The target was a Cro/C1-type HTH DNA-binding domain-containing protein from Treponema, possibly a single domain of it.

Target sequence: MNLSAYIKQQGISVYSLSKKSAVPYTTLCSICNGTADVMECRVNTLVKIADSLGVNLLDLINSSLALPQKYNFINDEIRIEFTDLPKALKNTIKELEEYDRNNDTMFYECADMLYMMADRFLKDGAIDSETRDKLIMKYPIA

Starting nanobody, numbered sequentially: QVQLQESGGGLVQPGGSLRLSCAASGTIVSRSIMGWYRQAPGKERELVASILPSGNTYYAESVEGRFTISRDNVKNTLYLQMNSLKPEDTAMYYCRDARYNSWGQGTQVTVSS

The predicted pose of the binder on its target:
């Protein structure tokens, strides 16, 4: 949960936090939008923010290191337009996401099923070859 | 230990029907990707139909519209309803549990006049 999420969770504005913490508004905005590196902030600034939010300083620092969502198997760099996919593919992708979230190696068996389904839909003209190739790249078998 | 027992195979005329059963123990059929495979003499074993824990199903093109995979979670049993059977459906049919990579002994289906 980054700084923006903490502020939103507490139902306050960046401006209100600036006044409460005595940290400049522009400084808070820079942290929230990722242009300021939390690890380059003065400790005193981070203490003021943490105290004003009522959160532990280390939790604030770790949360403000905005890390990409970690996937166990899925290649999140590959983007696919989900709404255009046949329902059977959508349902299989949802199951793949569950296996990924649980670090369950059934992901690979399910991905193999996805590939077979995708090849059928490609032959039938329901998806194009670019979409089929993206599915294979996004949901890899081991 | 996972055990899979197929039954329901036999000799049938073209256009006929059979229902295969796979009784499972040591596994829960609703929590695994379950499948029916077949192997004709001199050919590689091929996937016929599969059912995922979600209930989502897949069918090989050669059997689409003729075969139906299903399961009974109370009896812990997988089924394959085979309708409009053709001579090319003649094969040994195997049940598979993908989670444990377990196979049954198979049941013979023979479609002949």
């Amino acid at each position: 949960m980054n700084l923006s999420a903490y502020i939103k969770q507490q139902g306050i504005s960046v401006y209100s936090l600036s006044k409460k913490s005595a940290v400049p508004y522009t400084t808070l905005c820079s942290i929230c939008n990722g242009t300021a590196d939390v690890m380059e902030c003065r400790v005193n600034t981070l203490v003021k923010i943490a105290d004003s939010l009522g959160v532990n300083l280390l939790d604030l620092i770790n949360s403000s290191l905005a890390l990409p969502q970690k996937y166990n198997f899925i290649n999140d760099e590959i983007r696919i337009e989900f709404t255009d996919l046949p329902k059977a593919l959508k349902n299989t992708i949802k199951e793949l996401e569950e296996y990924d979230r649980n670090n369950d190696t059934m992901f690979y068996e399910c991905a193999d099923m996805l590939y077979m389904m995708a090849d059928r839909f490609l032959k039938d003209g329901a998806i194009d070859s670019e979409t089929r190739d993206k599915l294979i790249m996004k949901y890899p078998i081991a | 230990q996972v055990q899979l027992q197929e039954s329901g195979g036999g000799l049938v005329q073209p256009g006929g029907s059979l229902r295969l059963s796979c009784a499972a123990s040591g596994t829960i059929v609703s929590r695994s990707i379950m499948g029916w495979y077949r192997q004709a003499p001199g050919k590689e074993r091929e996937l016929v139909a599969s059912i995922l824990p979600s209930g989502n199903t897949y069918y090989a093109e050669s059997v689409e519209g003729r075969f139906t995979i299903s399961r009974d979670n109370v009896k812990n049993t997988l089924y394959l309803q085979m309708n409009s059977l053709k001579p090319e459906d003649t094969a040994m049919y195997y049940c598979r549990d993908a989670r444990y990579n377990s196979w049954g002994q198979g049941t013979q289906v023979t479609v002949s006049s």

All structures and binding effects described here came from computational prediction, not from experiment.

Predicted affinity after S32W/I33R was greatly reduced, and the starting design remained the parent. Binder Ser32 had only grazed target Met106, whereas Ile33, also in CDR1, had packed against target Met106, Glu109 and Cys110. The mutant could not be placed reliably on the target, perhaps because this partly hydrophobic patch suited neither extra bulk nor a charge.

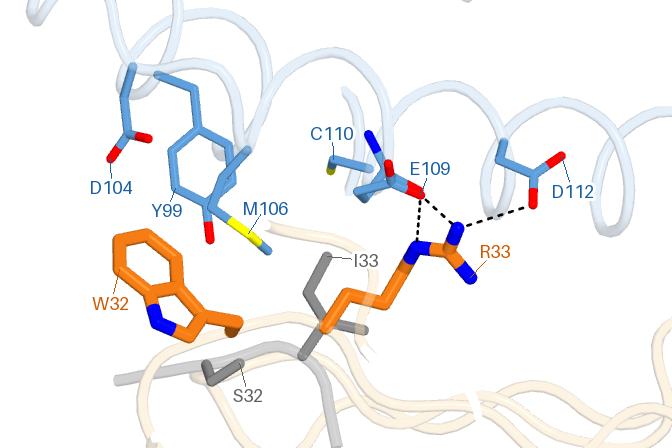
I33R and S32W near target Met106, Glu109 and Cys110, with old side chains gray, new ones orange and target residues blue. The close-ups each come from a single predicted structure, whose polar contacts are dashed; the text goes by what most predictions agree on, which may be fewer bonds.

Taken as a pair, N56Q/R99Y appeared to disfavor binding in the model and was dropped. In CDR2, Asn56 had hydrogen-bonded to target Thr92 and the Ala88 backbone; the longer glutamine instead bonded to target Asn91 and leaned on Ala88 and Met117. In CDR3, Tyr99 kept Arg99's packing on target Met106 but, being uncharged, lost the salt bridge to Asp104. Either loss could have been responsible.

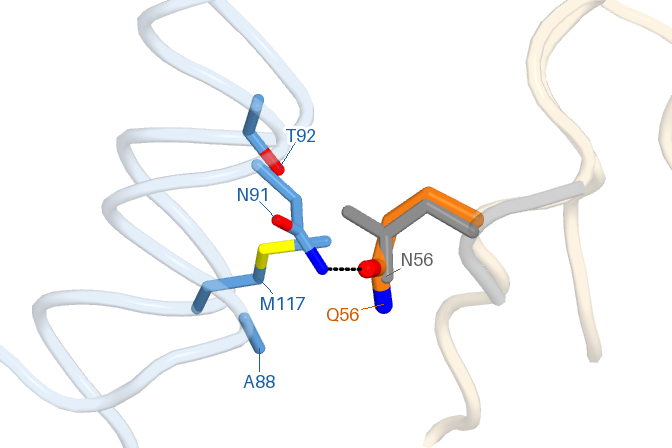
N56Q beside target Ala88, Asn91, Thr92 and Met117.

The computed effect of L52F/A98Y on binding was severely detrimental, so the parent stood. Binder Leu52 (CDR2) had rested on target Glu95, and Ala98 (CDR3) on target Glu109. With aromatic rings at both sites, no dependable binding mode emerged, which suggested crowding at one or both.

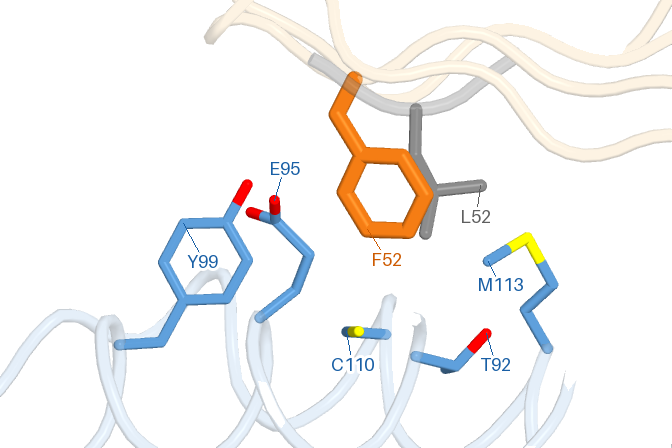
L52F among target Thr92, Glu95, Tyr99, Cys110 and Met113.

The S50L/L52H mutation sharply compromised predicted affinity and was discarded. The small Ser50 in CDR2 had lain against target Met113, where leucine may not have fitted, while histidine put a polar ring in place of Leu52's aliphatic contact with target Glu95. The mutant's position was too uncertain to test either idea.

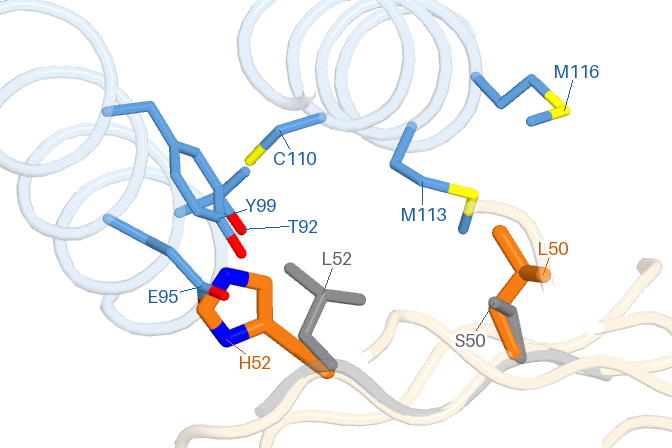
L52H and S50L, overlaid on the parent's pose, near target Glu95 and Met113.

After L52I/Y58A/Y59E, modelled affinity was lower, and the parent was kept. Binder Ile52 packed on target Thr92, Glu95 and Met113, but binder Ser54 lost its hydrogen bond to Glu95. Tyr58 in CDR2 had covered target Met113, Met116 and Met117, and alanine no longer reached Met117. Glu59 merely brushed target Met116 and lacked Tyr59's backbone hydrogen bond to target Arg120. New packing by framework Glu64 on that arginine apparently did not compensate.

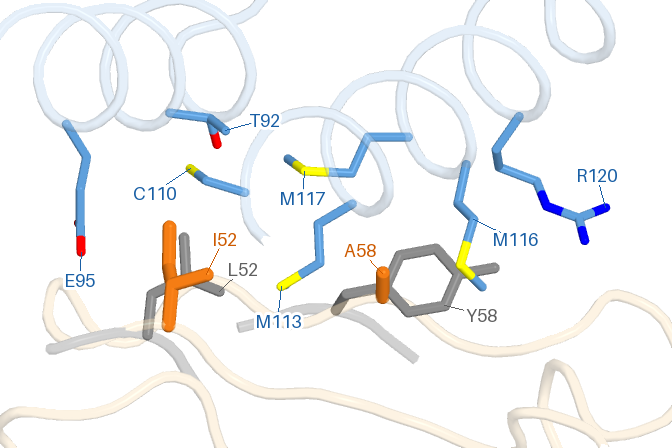
L52I and Y58A with target Thr92, Glu95, Met113, Met116, Met117 and Arg120.

Expected affinity after L52K/Y59D/R99T fell steeply, and none of these replacements was retained. The parent's residues had respectively packed on target Glu95, bonded through the backbone to target Arg120, and paired with target Asp104. Although the new lysine and aspartate looked complementary to Glu95 and Arg120, no credible complex resulted.

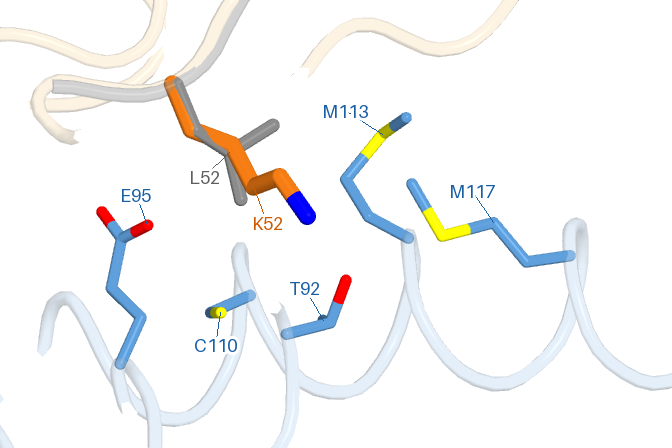
L52K, superimposed on the parent's pose, near target Thr92, Glu95 and Met113.

Taken together, S32A/L52I/R99K appeared strongly to disfavor binding in the prediction and was set aside. These conservative replacements affected the binder's contacts with target Met106, Glu95 and Asp104, yet left its placement unresolved. Ile52 had allowed a bound model earlier, and lysine preserved Arg99's charge, so the contacts did not explain the size of the drop.

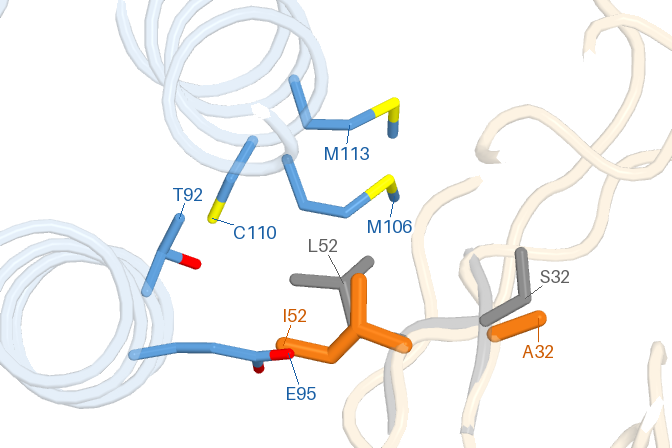
L52I and S32A, laid onto the parent's pose, with target Thr92, Glu95, Met106 and Met113.

The predicted effect of T57R/R99Q was highly detrimental, leaving the parent unchanged. Thr57 in CDR2 had made only glancing contact with target Met117, while Arg99 had engaged target Asp104 and Met106. No trustworthy arrangement was found. Neutral glutamine could not supply the salt bridge, though the arginine added beside a methionine may also have mattered.

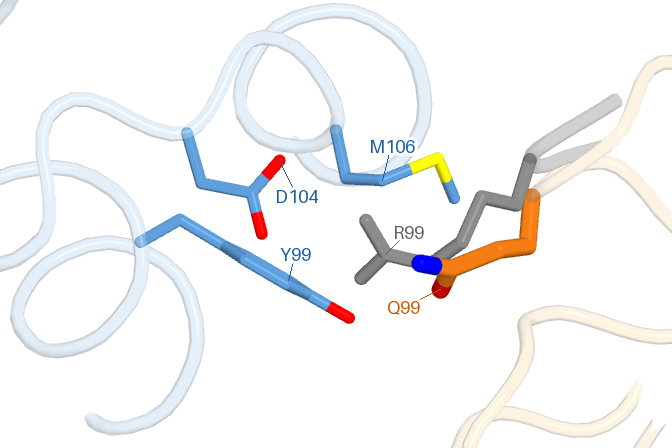
R99Q next to target Tyr99, Asp104 and Met106.

The S32K/I33R/A98G mutation badly compromised computed affinity and went no further. It placed positive charges where CDR1 had met target Met106, Glu109 and Cys110, and removed the methyl group that binder Ala98 had set against Glu109. As with the earlier Arg33 mutant, docking was ambiguous, casting suspicion on that replacement without isolating it.

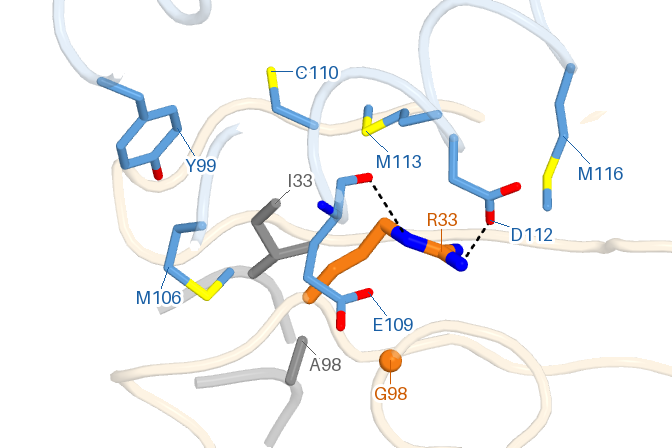
I33R and A98G near target Met106, Glu109, Cys110 and Asp112.

After I33L/L52F/A98F, predicted affinity was much lower, and the parent stayed. Hydrophobic character was preserved, but shapes changed where binder Ile33 and Ala98 had met target Glu109 and Leu52 had met target Glu95. Again, rings at binder positions 52 and 98 came with no well-defined complex, consistent with limited room.

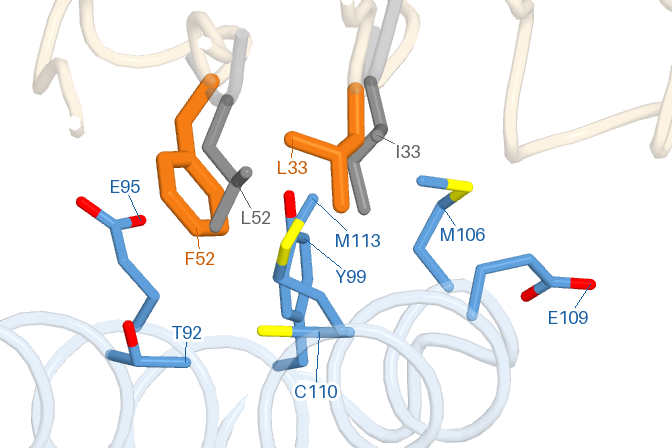
L52F and I33L with target Glu95, Met106, Glu109 and Cys110.

Modelled affinity after N56T/T57L/R96V was drastically reduced, and the mutant was rejected. Asn56 had hydrogen-bonded to target Ala88 and Thr92, Thr57 had skimmed target Met117, and Arg96 in CDR3 had formed a salt bridge with target Glu109. The binder had no convincing orientation, plausibly because valine carried no charge and threonine lacked asparagine's amide.

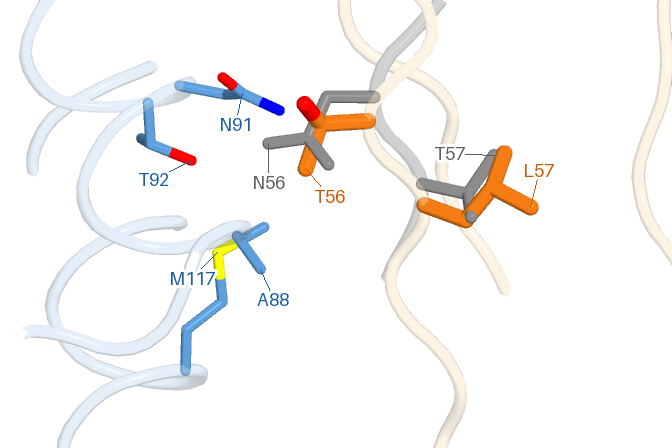
N56T and T57L beside target Ala88, Asn91, Thr92 and Met117.

Taken jointly, P53I/Y59A appeared to favor binding in the model, and this mutant became the parent. Pro53 in CDR2 had scarcely reached target Glu95 and Tyr99. Isoleucine packed on both and made a backbone hydrogen bond to Glu95, presumably through the amide hydrogen that proline lacks. Binder Ala59 kept the backbone bond to target Arg120, which evidently needed no ring, and binder Leu52 shifted its packing from target Glu95 to Thr92.

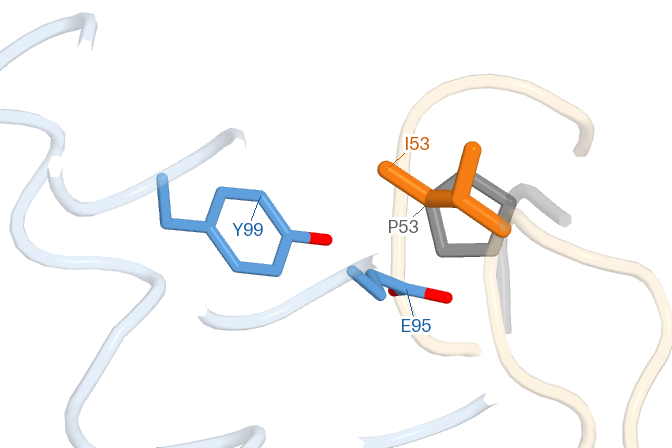
P53I with target Glu95 and Tyr99.

The computed effect of I53V/T57Y/Y58W was favorable, and all three replacements were carried forward. Binder Val53 gave up isoleucine's packing but held the backbone bond to target Glu95, while Tyr57 only grazed target Met113 and Met117. Trp58 covered target Met113, Met116 and Met117 as tyrosine had, and its broader ring may have suited these flexible, nonpolar side chains better. Binder Leu52 gained contact with target Cys110, and framework Leu47 lost contact with target Met113.

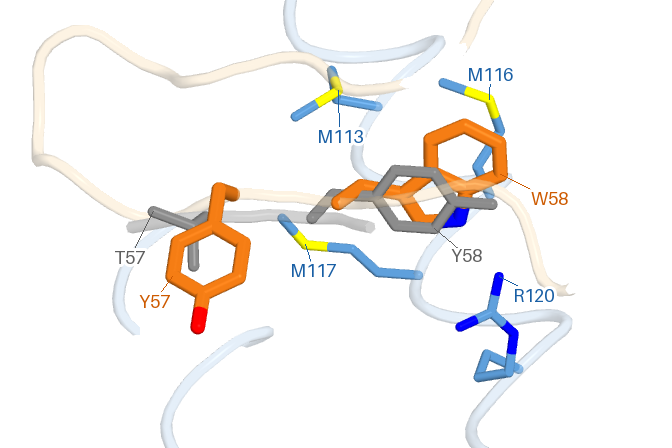
Y58W and T57Y with target Met113, Met116, Met117 and Arg120.

The V53A/Y57T mutation boosted predicted affinity and supplied the next parent. Binder Ala53 still bonded through its backbone to target Glu95, suggesting that this position needed little side chain. The restored Thr57 was as peripheral as tyrosine had been, just touching target Met117. Binder Leu52 exchanged target Cys110 for Met117, but these small changes did not clearly explain the gain.

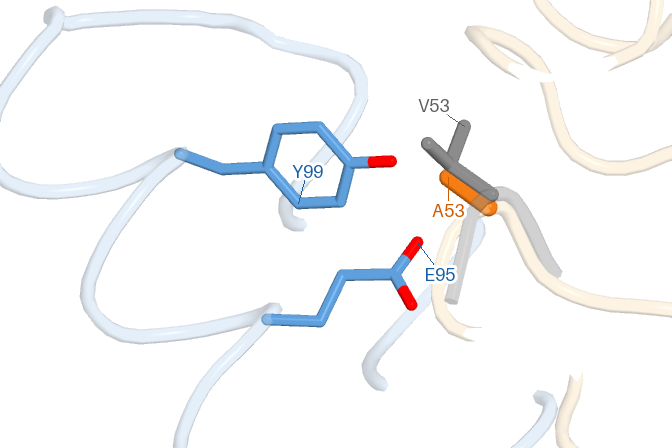
V53A beside target Glu95 and Tyr99.

After L52P/N56Q, expected affinity was far lower, and the parent was retained. Binder Leu52 had by then nestled among target Thr92, Glu95, Met113 and Met117, while Asn56 still bonded to target Ala88 and Thr92. No reliable complex was obtained. Because Gln56 had permitted one earlier, the likelier cause was proline, which would remove packing and constrain CDR2.

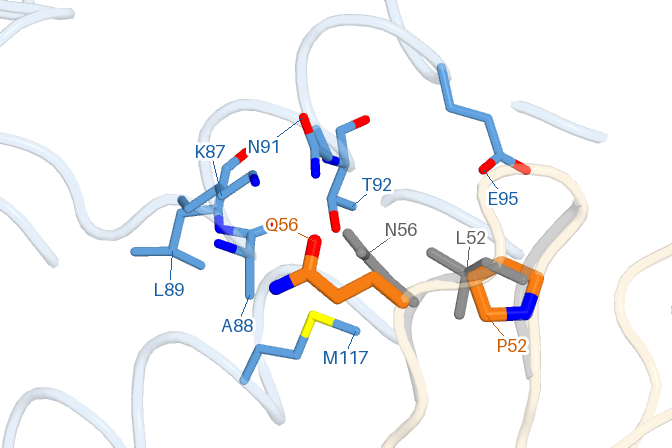
L52P and N56Q, overlaid on the parent's pose, near target Ala88, Thr92, Glu95 and Met117.

The best design overall was the V53A/Y57T mutant, which differed from the start by P53A/Y58W/Y59A. It was predicted to bind far better than the starting nanobody, with a confidently modelled interface.

Final sequence: QVQLQESGGGLVQPGGSLRLSCAASGTIVSRSIMGWYRQAPGKERELVASILASGNTWAAESVEGRFTISRDNVKNTLYLQMNSLKPEDTAMYYCRDARYNSWGQGTQVTVSS

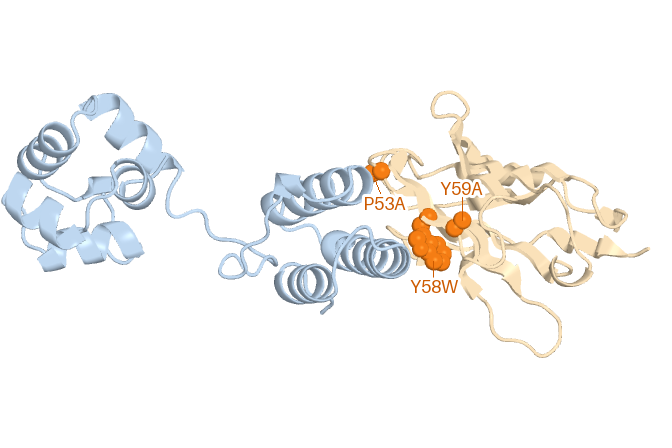
The final complex, with the target pale blue, the binder pale orange and side chains differing from the start as orange spheres.

The predictions favored nonpolar cover for the target's helical Met113, Met116 and Met117, provided by a large aromatic at binder position 58 and by Leu47 and Leu52, with a small Ser50 alongside. Binder Ile33 and the compact Ala98 covered the neighboring patch of target Met106, Glu109 and Cys110.

Around this core, the favored design offered hydrogen bonds to target Glu95 from Ser54 and from the backbone at position 53, where alanine sufficed, and to target Ala88 and Thr92 from Asn56. Binder Arg96 and Arg99 paired with target Glu109 and Asp104. Target Arg120 was met by framework Glu61 and Glu64 and by the backbone of Ala59.

The predictions argued against proline at binder positions 52 and 53, rings at 52 and 98, charge at 33 and 52, trimming position 58 to alanine, and replacing Asn56 or either CDR3 arginine. Every mutant combined several replacements, so each of these single-position preferences remained an inference.